User: What is the target, and where does the binder sit?

Model: It is 6-carboxy-5,6,7,8-tetrahydropterin synthase. The site spans strands, loops and helical residues, with histidines, arginines and acidic groups among small nonpolar patches. All structures and effects described here are computed predictions, not measurements.

User: Here are the sequences.

Target: MNYELSQKFYFEAAHTLHREIDAEGSRRVHGHTYHAQIFVRGRPDPSTRMVADLGQLRREIEHVRDQLDHRFLDEVPGLGAPTLEGLCAFIYRSLSRALPNISKVRVERPASGDCCDLDPA

Starting 92-residue minibinder: MRVDLSEDRFVRVPPSRPSPYFDAVFVRLDGDFILAFFYSEAEMAELNGIADIETGEVDVYFDPDEREPSEAARREFAAALREIAAAVEAQR

In silico complex, binder last:
Amino acid sequence: MNYELSQKFYFEAAHTLHREIDAEGSRRVHGHTYHAQIFVRGRPDPSTRMVADLGQLRREIEHVRDQLDHRFLDEVPGLGAPTLEGLCAFIYRSLSRALPNISKVRVERPASGDCCDLDPA
Amino acid sequence: MRVDLSEDRFVRVPPSRPSPYFDAVFVRLDGDFILAFFYSEAEMAELNGIADIETGEVDVYFDPDEREPSEAARREFAAALREIAAAVEAQR
């Protein structure tokens, strides 16, 4: 049988509006709460009986969360554009080094209801 | 009130009095300004603002593509930002 496990986390962060530039001396940030969910899928390992070590997943999530939470996303190295797609890709790249069976990364903004799912190839 | 802000990240600042709209403001120092936001669960909306530390002028705004926070929530958020800006100015 295949199972899918997941863990949720949230972070608070802000970014500038990329589309238009305010006049010099005026700065506008757009802050959001982001809700994220990481999915791992597979068959349980015969020796551990687990699809994934949720403790390890939790530790890796905290590491990537520390890079995003309470940050100005424009300044996060390696993130690029602070879109939902960009956040999904950044989180996936950060986690997939230690966790090879990630099956989906979801990031959403509850204020708008906008959501992005990354399905790794 | 003492407020220790950072230019590197947003700092969580509780309001000086209880609010039905927010229990904190996330605030970052940017030169002569403070930049602020908070997601209000009560409003299901983001509150965003900027305050000029020297003049005390505050602007509270929202993304037009998102849910508009109520006038009351925006007014209370602006008042909280004025208090934070005044505290920062006094500490300089």

Each design alters the baseline, the best binder so far. Is Met44→Ser a stronger or weaker binder than the start?

Model: Neither, it is predicted to be about on par. Met44, on strand 4, only grazes target Ala111, and serine makes no lasting contact, so there seems little to lose. The baseline stays.

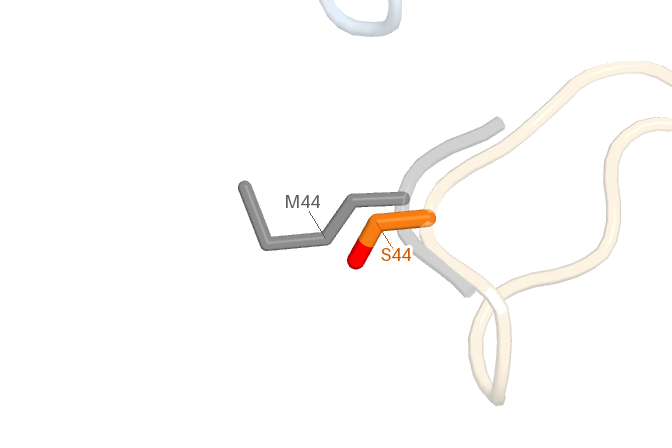
Met44→Ser, with no target residue near enough to draw; close-ups show the old side chain gray, the new orange and target residues blue. Only one of the repeated predictions is pictured each time, with dashes for its possible hydrogen bonds; the text follows the consensus of the predictions, so the two can differ.

User: Does Asp8→Ser make the binder less effective?

Model: No, it is modelled as about equally effective and is not kept. This loop aspartate brushes target Arg71 and Glu75, and serine brushes just Arg71.

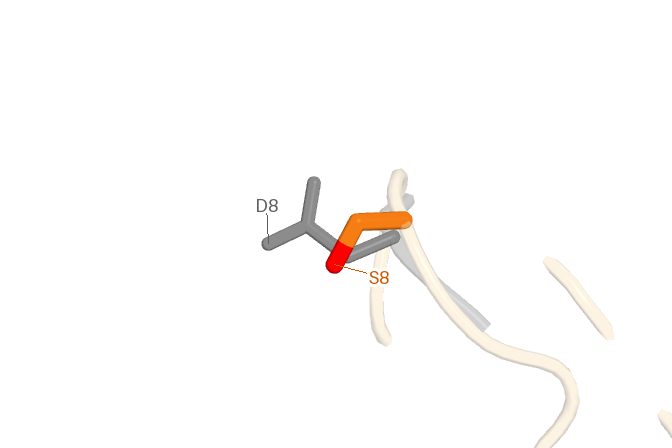
Asp8→Ser, with no target residue close enough to show.

User: What happens to affinity with Phe33→Glu?

Model: Predicted affinity holds steady. Neither side chain at this strand 3 position keeps hold of the target, so Phe33 stays.

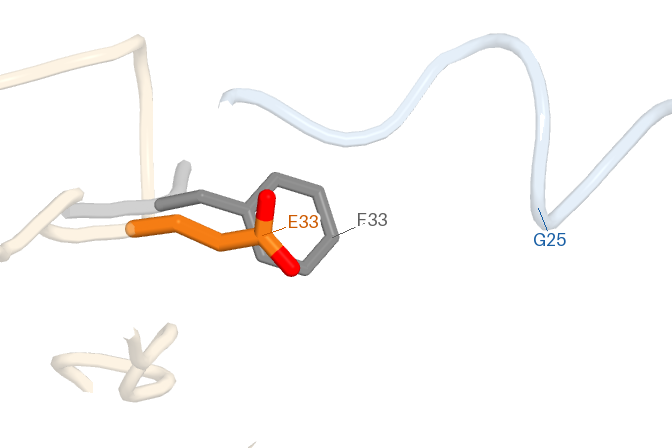
Phe33→Glu beside target Gly25.

User: Does Glu66→Lys raise, lower or preserve binding?

Model: It preserves predicted binding. Lysine still rests against target Ser112 but loses this loop glutamate's hydrogen bond to target His32. Binder Glu46 picks up that bond, which may compensate. Glu66 stays.

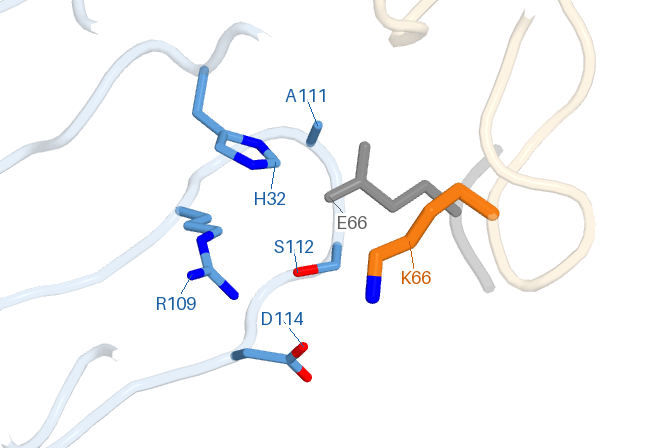
Glu66→Lys with target His32, Arg109, Ala111, Ser112 and Asp114.

User: Does Ala45→Glu favour or disfavour binding?

Model: Neither, by prediction. Ala45, on strand 4, just reaches target Ala111, and glutamate finds no steady partner. The baseline is unchanged.

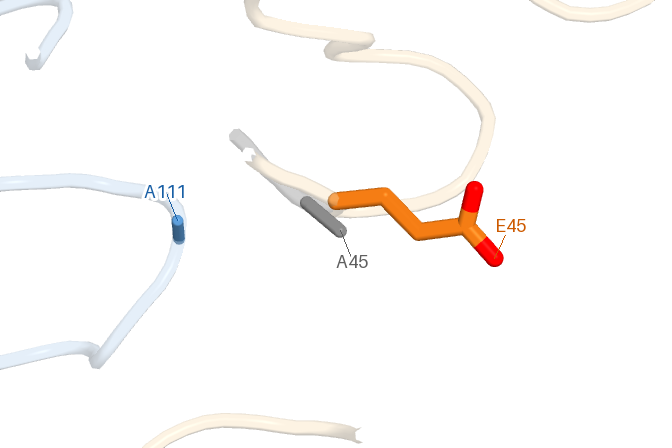
Ala45→Glu near target Ala111.

User: Does Ile50→Val weaken binding?

Model: No, predicted binding looks unaffected. Isoleucine on strand 4 skims target Arg27, and the smaller valine skims Ser26 and Arg27. Ile50 stays.

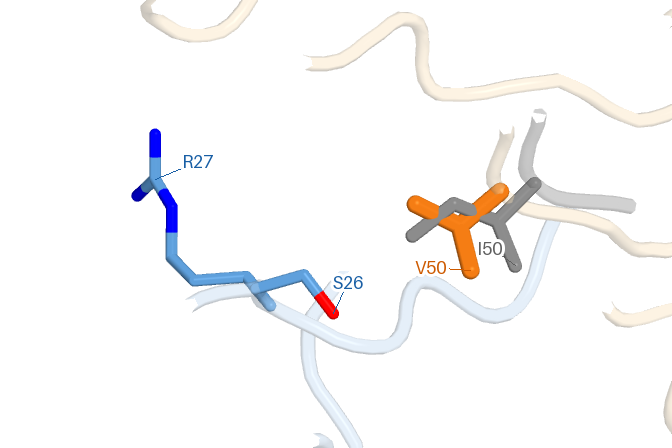
Ile50→Val with target Ser26 and Arg27.

User: Is Asp59→Gly stronger or weaker than the baseline?

Model: Weaker, in the prediction, so it is dropped. Asp59, on strand 5, forms a salt bridge with target Arg28 that glycine cannot make. Losing it probably matters, and glycine may also loosen the strand.

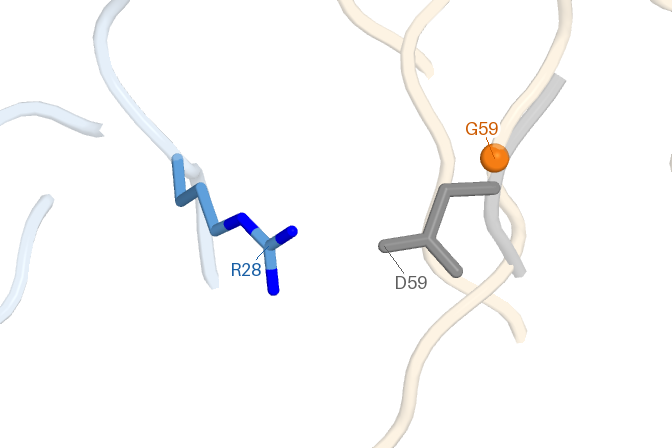
Asp59→Gly opposite target Arg28.

User: Does Phe62→Trp render the binder less effective?

Model: No, it is predicted to be more effective and becomes the baseline. Neither ring at this loop position steadily touches the target, and the contacts do not explain the gain.

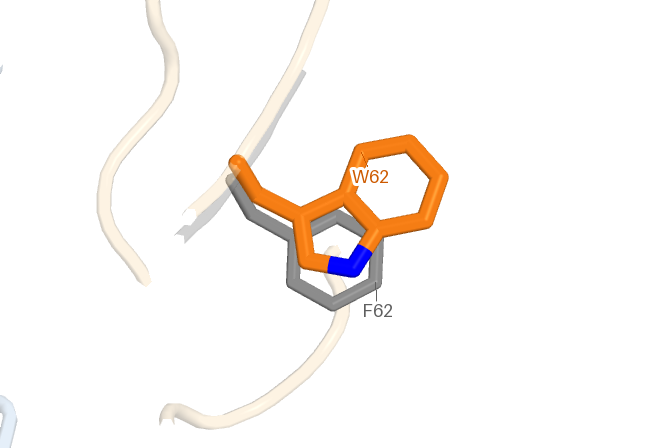
Phe62→Trp, with no target residue within drawing range.

User: How does affinity respond to Tyr39→Glu?

Model: Predicted affinity rises sharply. Tyr39, on strand 3, lies against target Thr33, Pro110 and Ala111. Glutamate keeps the Ala111 contact, hydrogen-bonds to His32 and the Thr33 backbone, and forms a salt bridge with Arg109. Binder Glu41 also settles against target Pro110 and Ala111. A carboxylate appears to satisfy polar groups that the ring left unused. The baseline now carries Phe62→Trp/Tyr39→Glu.

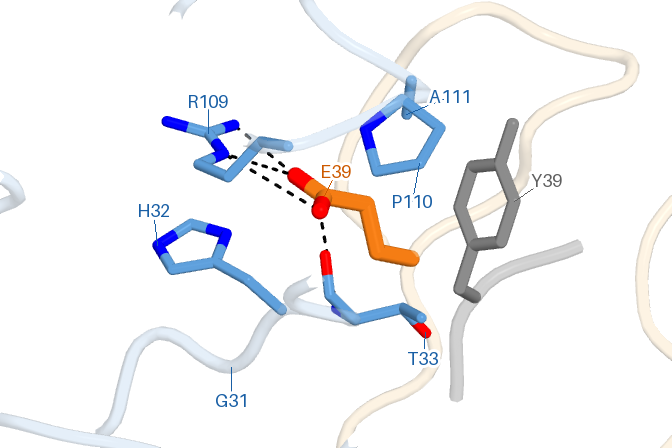
Tyr39→Glu among target Gly31, His32, Thr33, Arg109, Pro110 and Ala111.

User: Does Asn48→Val raise, lower or preserve binding?

Model: It lowers predicted binding greatly. Asn48, on strand 4, leans on target His30 and hydrogen-bonds to the Gly31 backbone. Valine has no polar group for that bond and hardly reaches either residue, while binder Tyr61 loses packing on target Val29 and His30. The amide probably anchors this stretch, and it stays.

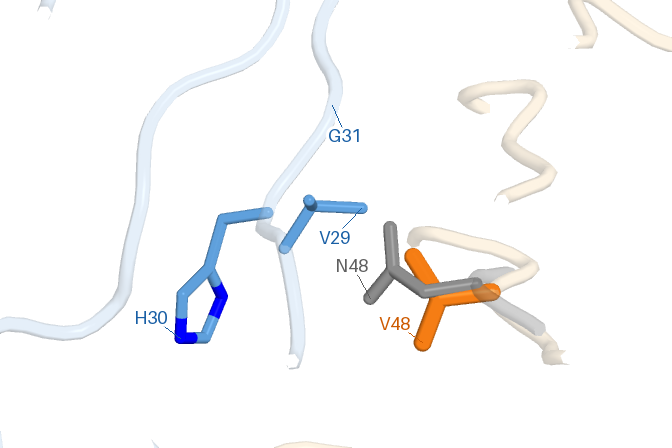
Asn48→Val with target Val29, His30 and Gly31.

User: Is Phe37→Tyr favourable or unfavourable for binding?

Model: Strongly unfavourable, as modelled, and it is discarded. Phe37, on strand 3, nestles against target Glu12, Ala13, Ala14 and Gly31. Tyrosine retains only Ala14 and Gly31, suggesting that this snug spot has no room for a hydroxyl.

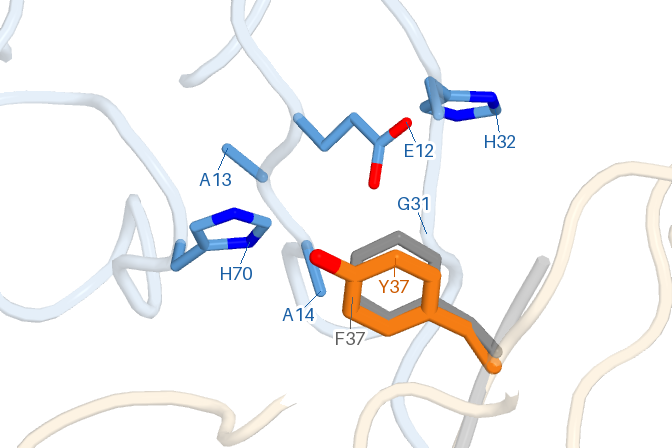
Phe37→Tyr with target Glu12, Ala13, Ala14, Gly31, His32 and His70.

User: Does Glu39→Leu weaken binding?

Model: Yes, predicted binding drops steeply. Leucine touches target His32 and Thr33 but supplies neither the hydrogen bonds nor the Arg109 salt bridge. Binder Glu46 takes over bonds to His32 and Arg109, apparently without making up the loss. Glu39 stays.

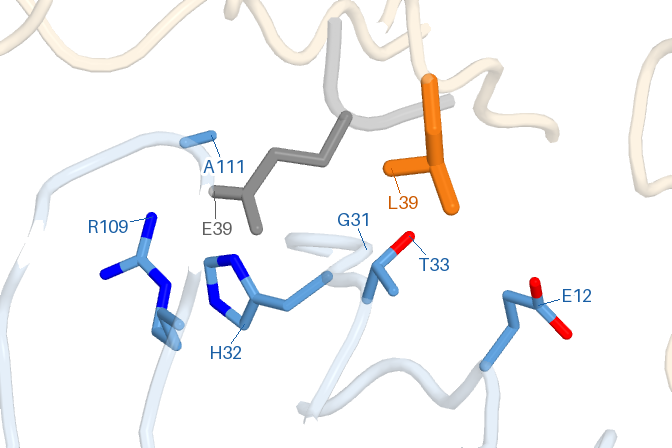
Glu39→Leu with target Glu12, Gly31, His32, Thr33, Arg109 and Ala111.

User: Is the Glu41→Ile variant stronger or weaker?

Model: It is predicted to be far weaker and is set aside. The loop glutamate rests on target Pro110 and Ala111, whereas isoleucine makes no stable contact. Binder Glu39 also loses its hydrogen bonds and ends up near the like-charged target Glu12, so the damage may spread through its neighbour.

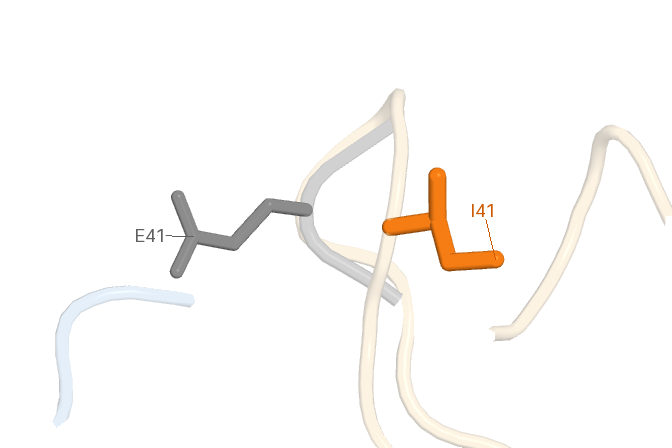
Glu41→Ile, with the old binder laid onto the new pose and no target residue near enough to draw.

User: Does Glu66→Gln make the binder less effective?

Model: Yes, much less, by prediction. In this baseline Glu66 forms a salt bridge with target Arg109, despite the nearby target Asp114, and neutral glutamine loses touch. Lysine was tolerated before that bridge existed, so the charge seems to matter only in the newer arrangement. Glu66 stays.

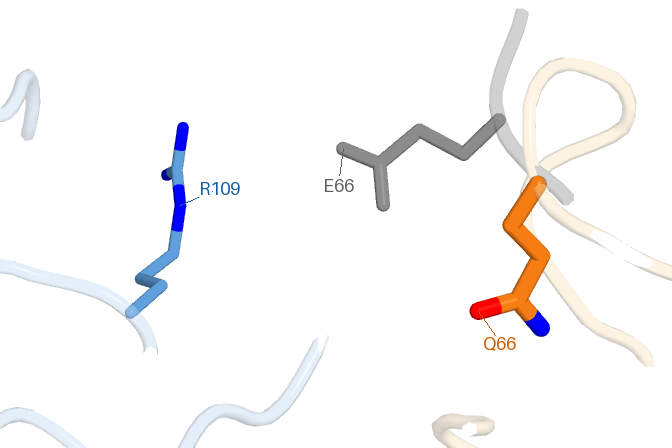
Glu66→Gln near target Arg109.

User: What happens to affinity with Ala36→Ile?

Model: Predicted affinity falls, so alanine stays. Ala36, on strand 3, merely grazes target Val29, and isoleucine has no steady contact. So small a change at the interface leaves the decline unexplained.

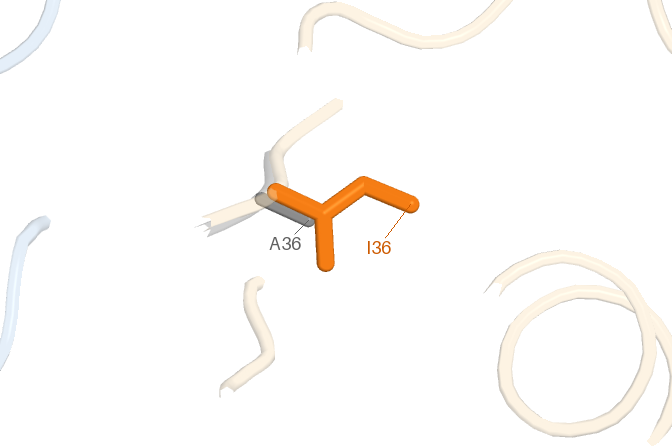
Ala36→Ile, with no target residue close enough to appear.

User: Does Phe37→Met raise, lower or preserve binding?

Model: It lowers predicted binding by a wide margin. Methionine reaches the same target residues as phenylalanine, but elsewhere binder Asp30 and Phe33 let go of target Arg27. Taken with tyrosine, this suggests a need for the exact shape of a plain, rigid ring. Phe37 stays.

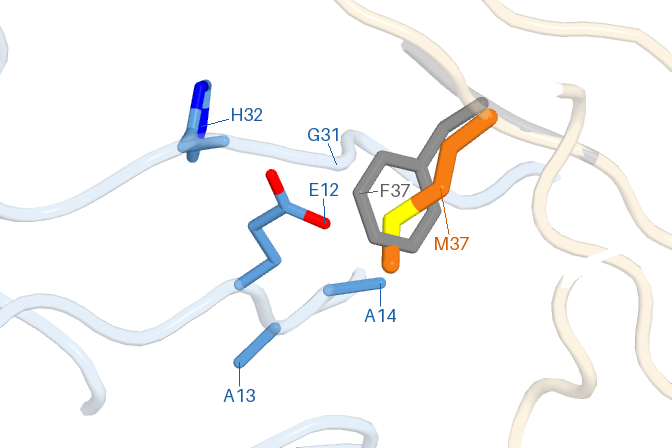
Phe37→Met with target Glu12, Ala13, Ala14, Gly31 and His32.

User: Does Phe26→Trp favour or disfavour binding?

Model: It heavily disfavours predicted binding and is not kept. Phe26, on strand 2, sits against target Glu12 and His70. Tryptophan keeps His70 and hydrogen-bonds to Glu12, but binder Phe10 loses a backbone hydrogen bond to His70, and binder Phe33 and Leu35 leave target Arg27. The larger ring may push these neighbours out of place.

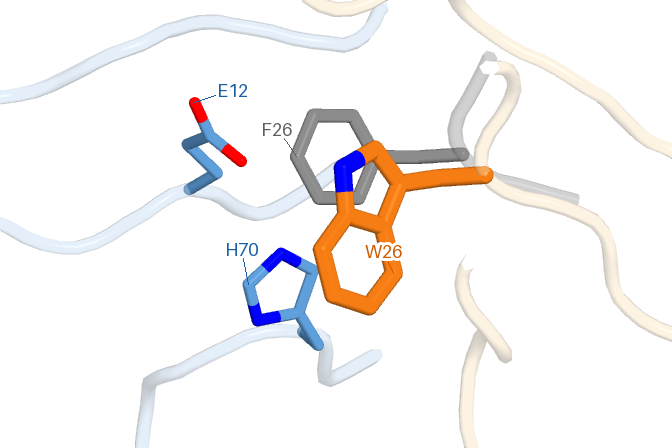
Phe26→Trp with target Glu12 and His70.

User: Does Glu39→Phe weaken binding?

Model: Yes, severely, in the prediction. Phenylalanine covers target Thr33, Pro110 and Ala111 as tyrosine did, giving up the hydrogen bonds and salt bridge. Tyrosine, leucine and phenylalanine all trail glutamate, which points to polar bonding as what this position needs. Glu39 stays.

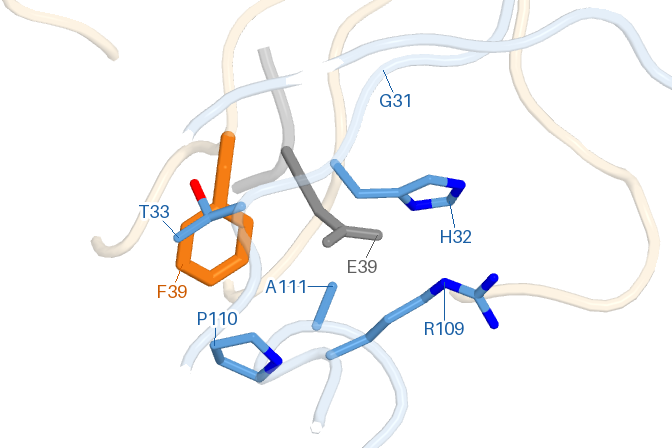
Glu39→Phe with target Gly31, His32, Thr33, Arg109, Pro110 and Ala111.

User: Is Glu46→Asp stronger or weaker than the baseline?

Model: Weaker, as computed, so it is dropped. Glu46, on strand 4, hydrogen-bonds to target His30 and lies against His32. The shorter aspartate bonds to His32 and Arg109 instead, while binder Glu41 slips off target Pro110 and Ala111. Reach seems to matter as well as charge.

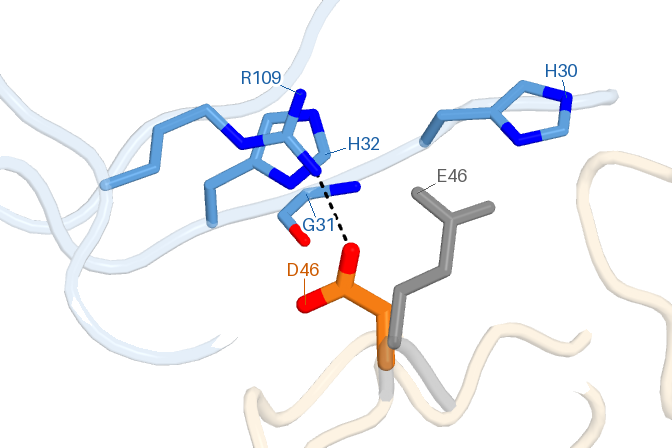
Glu46→Asp with target His30, Gly31, His32 and Arg109.

User: Which design is best overall?

Model: Phe62→Trp/Tyr39→Glu, which is predicted to bind far better than the start, with a confidently modelled interface.

Its sequence: MRVDLSEDRFVRVPPSRPSPYFDAVFVRLDGDFILAFFESEAEMAELNGIADIETGEVDVYWDPDEREPSEAARREFAAALREIAAAVEAQR

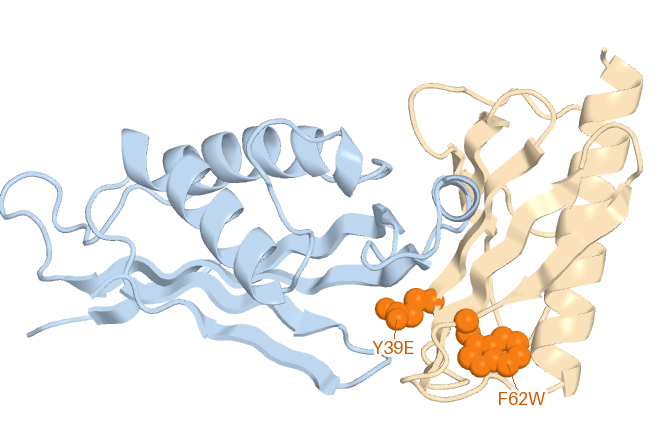
The final complex, target pale blue and binder pale orange, with the side chains of Phe62→Trp/Tyr39→Glu as orange spheres.

User: What does this target want from a binder?

Model: The predictions favour acidic side chains around target His30, His32 and Arg109: binder Glu39 for its hydrogen bonds and salt bridge, with Glu66 and the full-length Glu46 in support. They also favour Glu41 against target Pro110 and Ala111, Asp59 opposite target Arg28, and the amide of Asn48 on the target Gly31 backbone.

On the nonpolar side, they favour phenylalanine at binder positions 26 and 37, plus Trp62 and a small Ala36 for reasons the contacts leave open. Binder Arg9, Phe10, Arg28, Asp30, Leu35 and Tyr61 also line the interface but are untested. Substitutions at binder positions 8, 33, 44, 45 and 50 make little difference in the starting design.

The predictions argue against hydrophobic replacements at 39, 41 and 48, removing the charge at 59 or at 66 once it pairs with target Arg109, shortening Glu46, and making either fitted phenylalanine larger or Phe37 more flexible.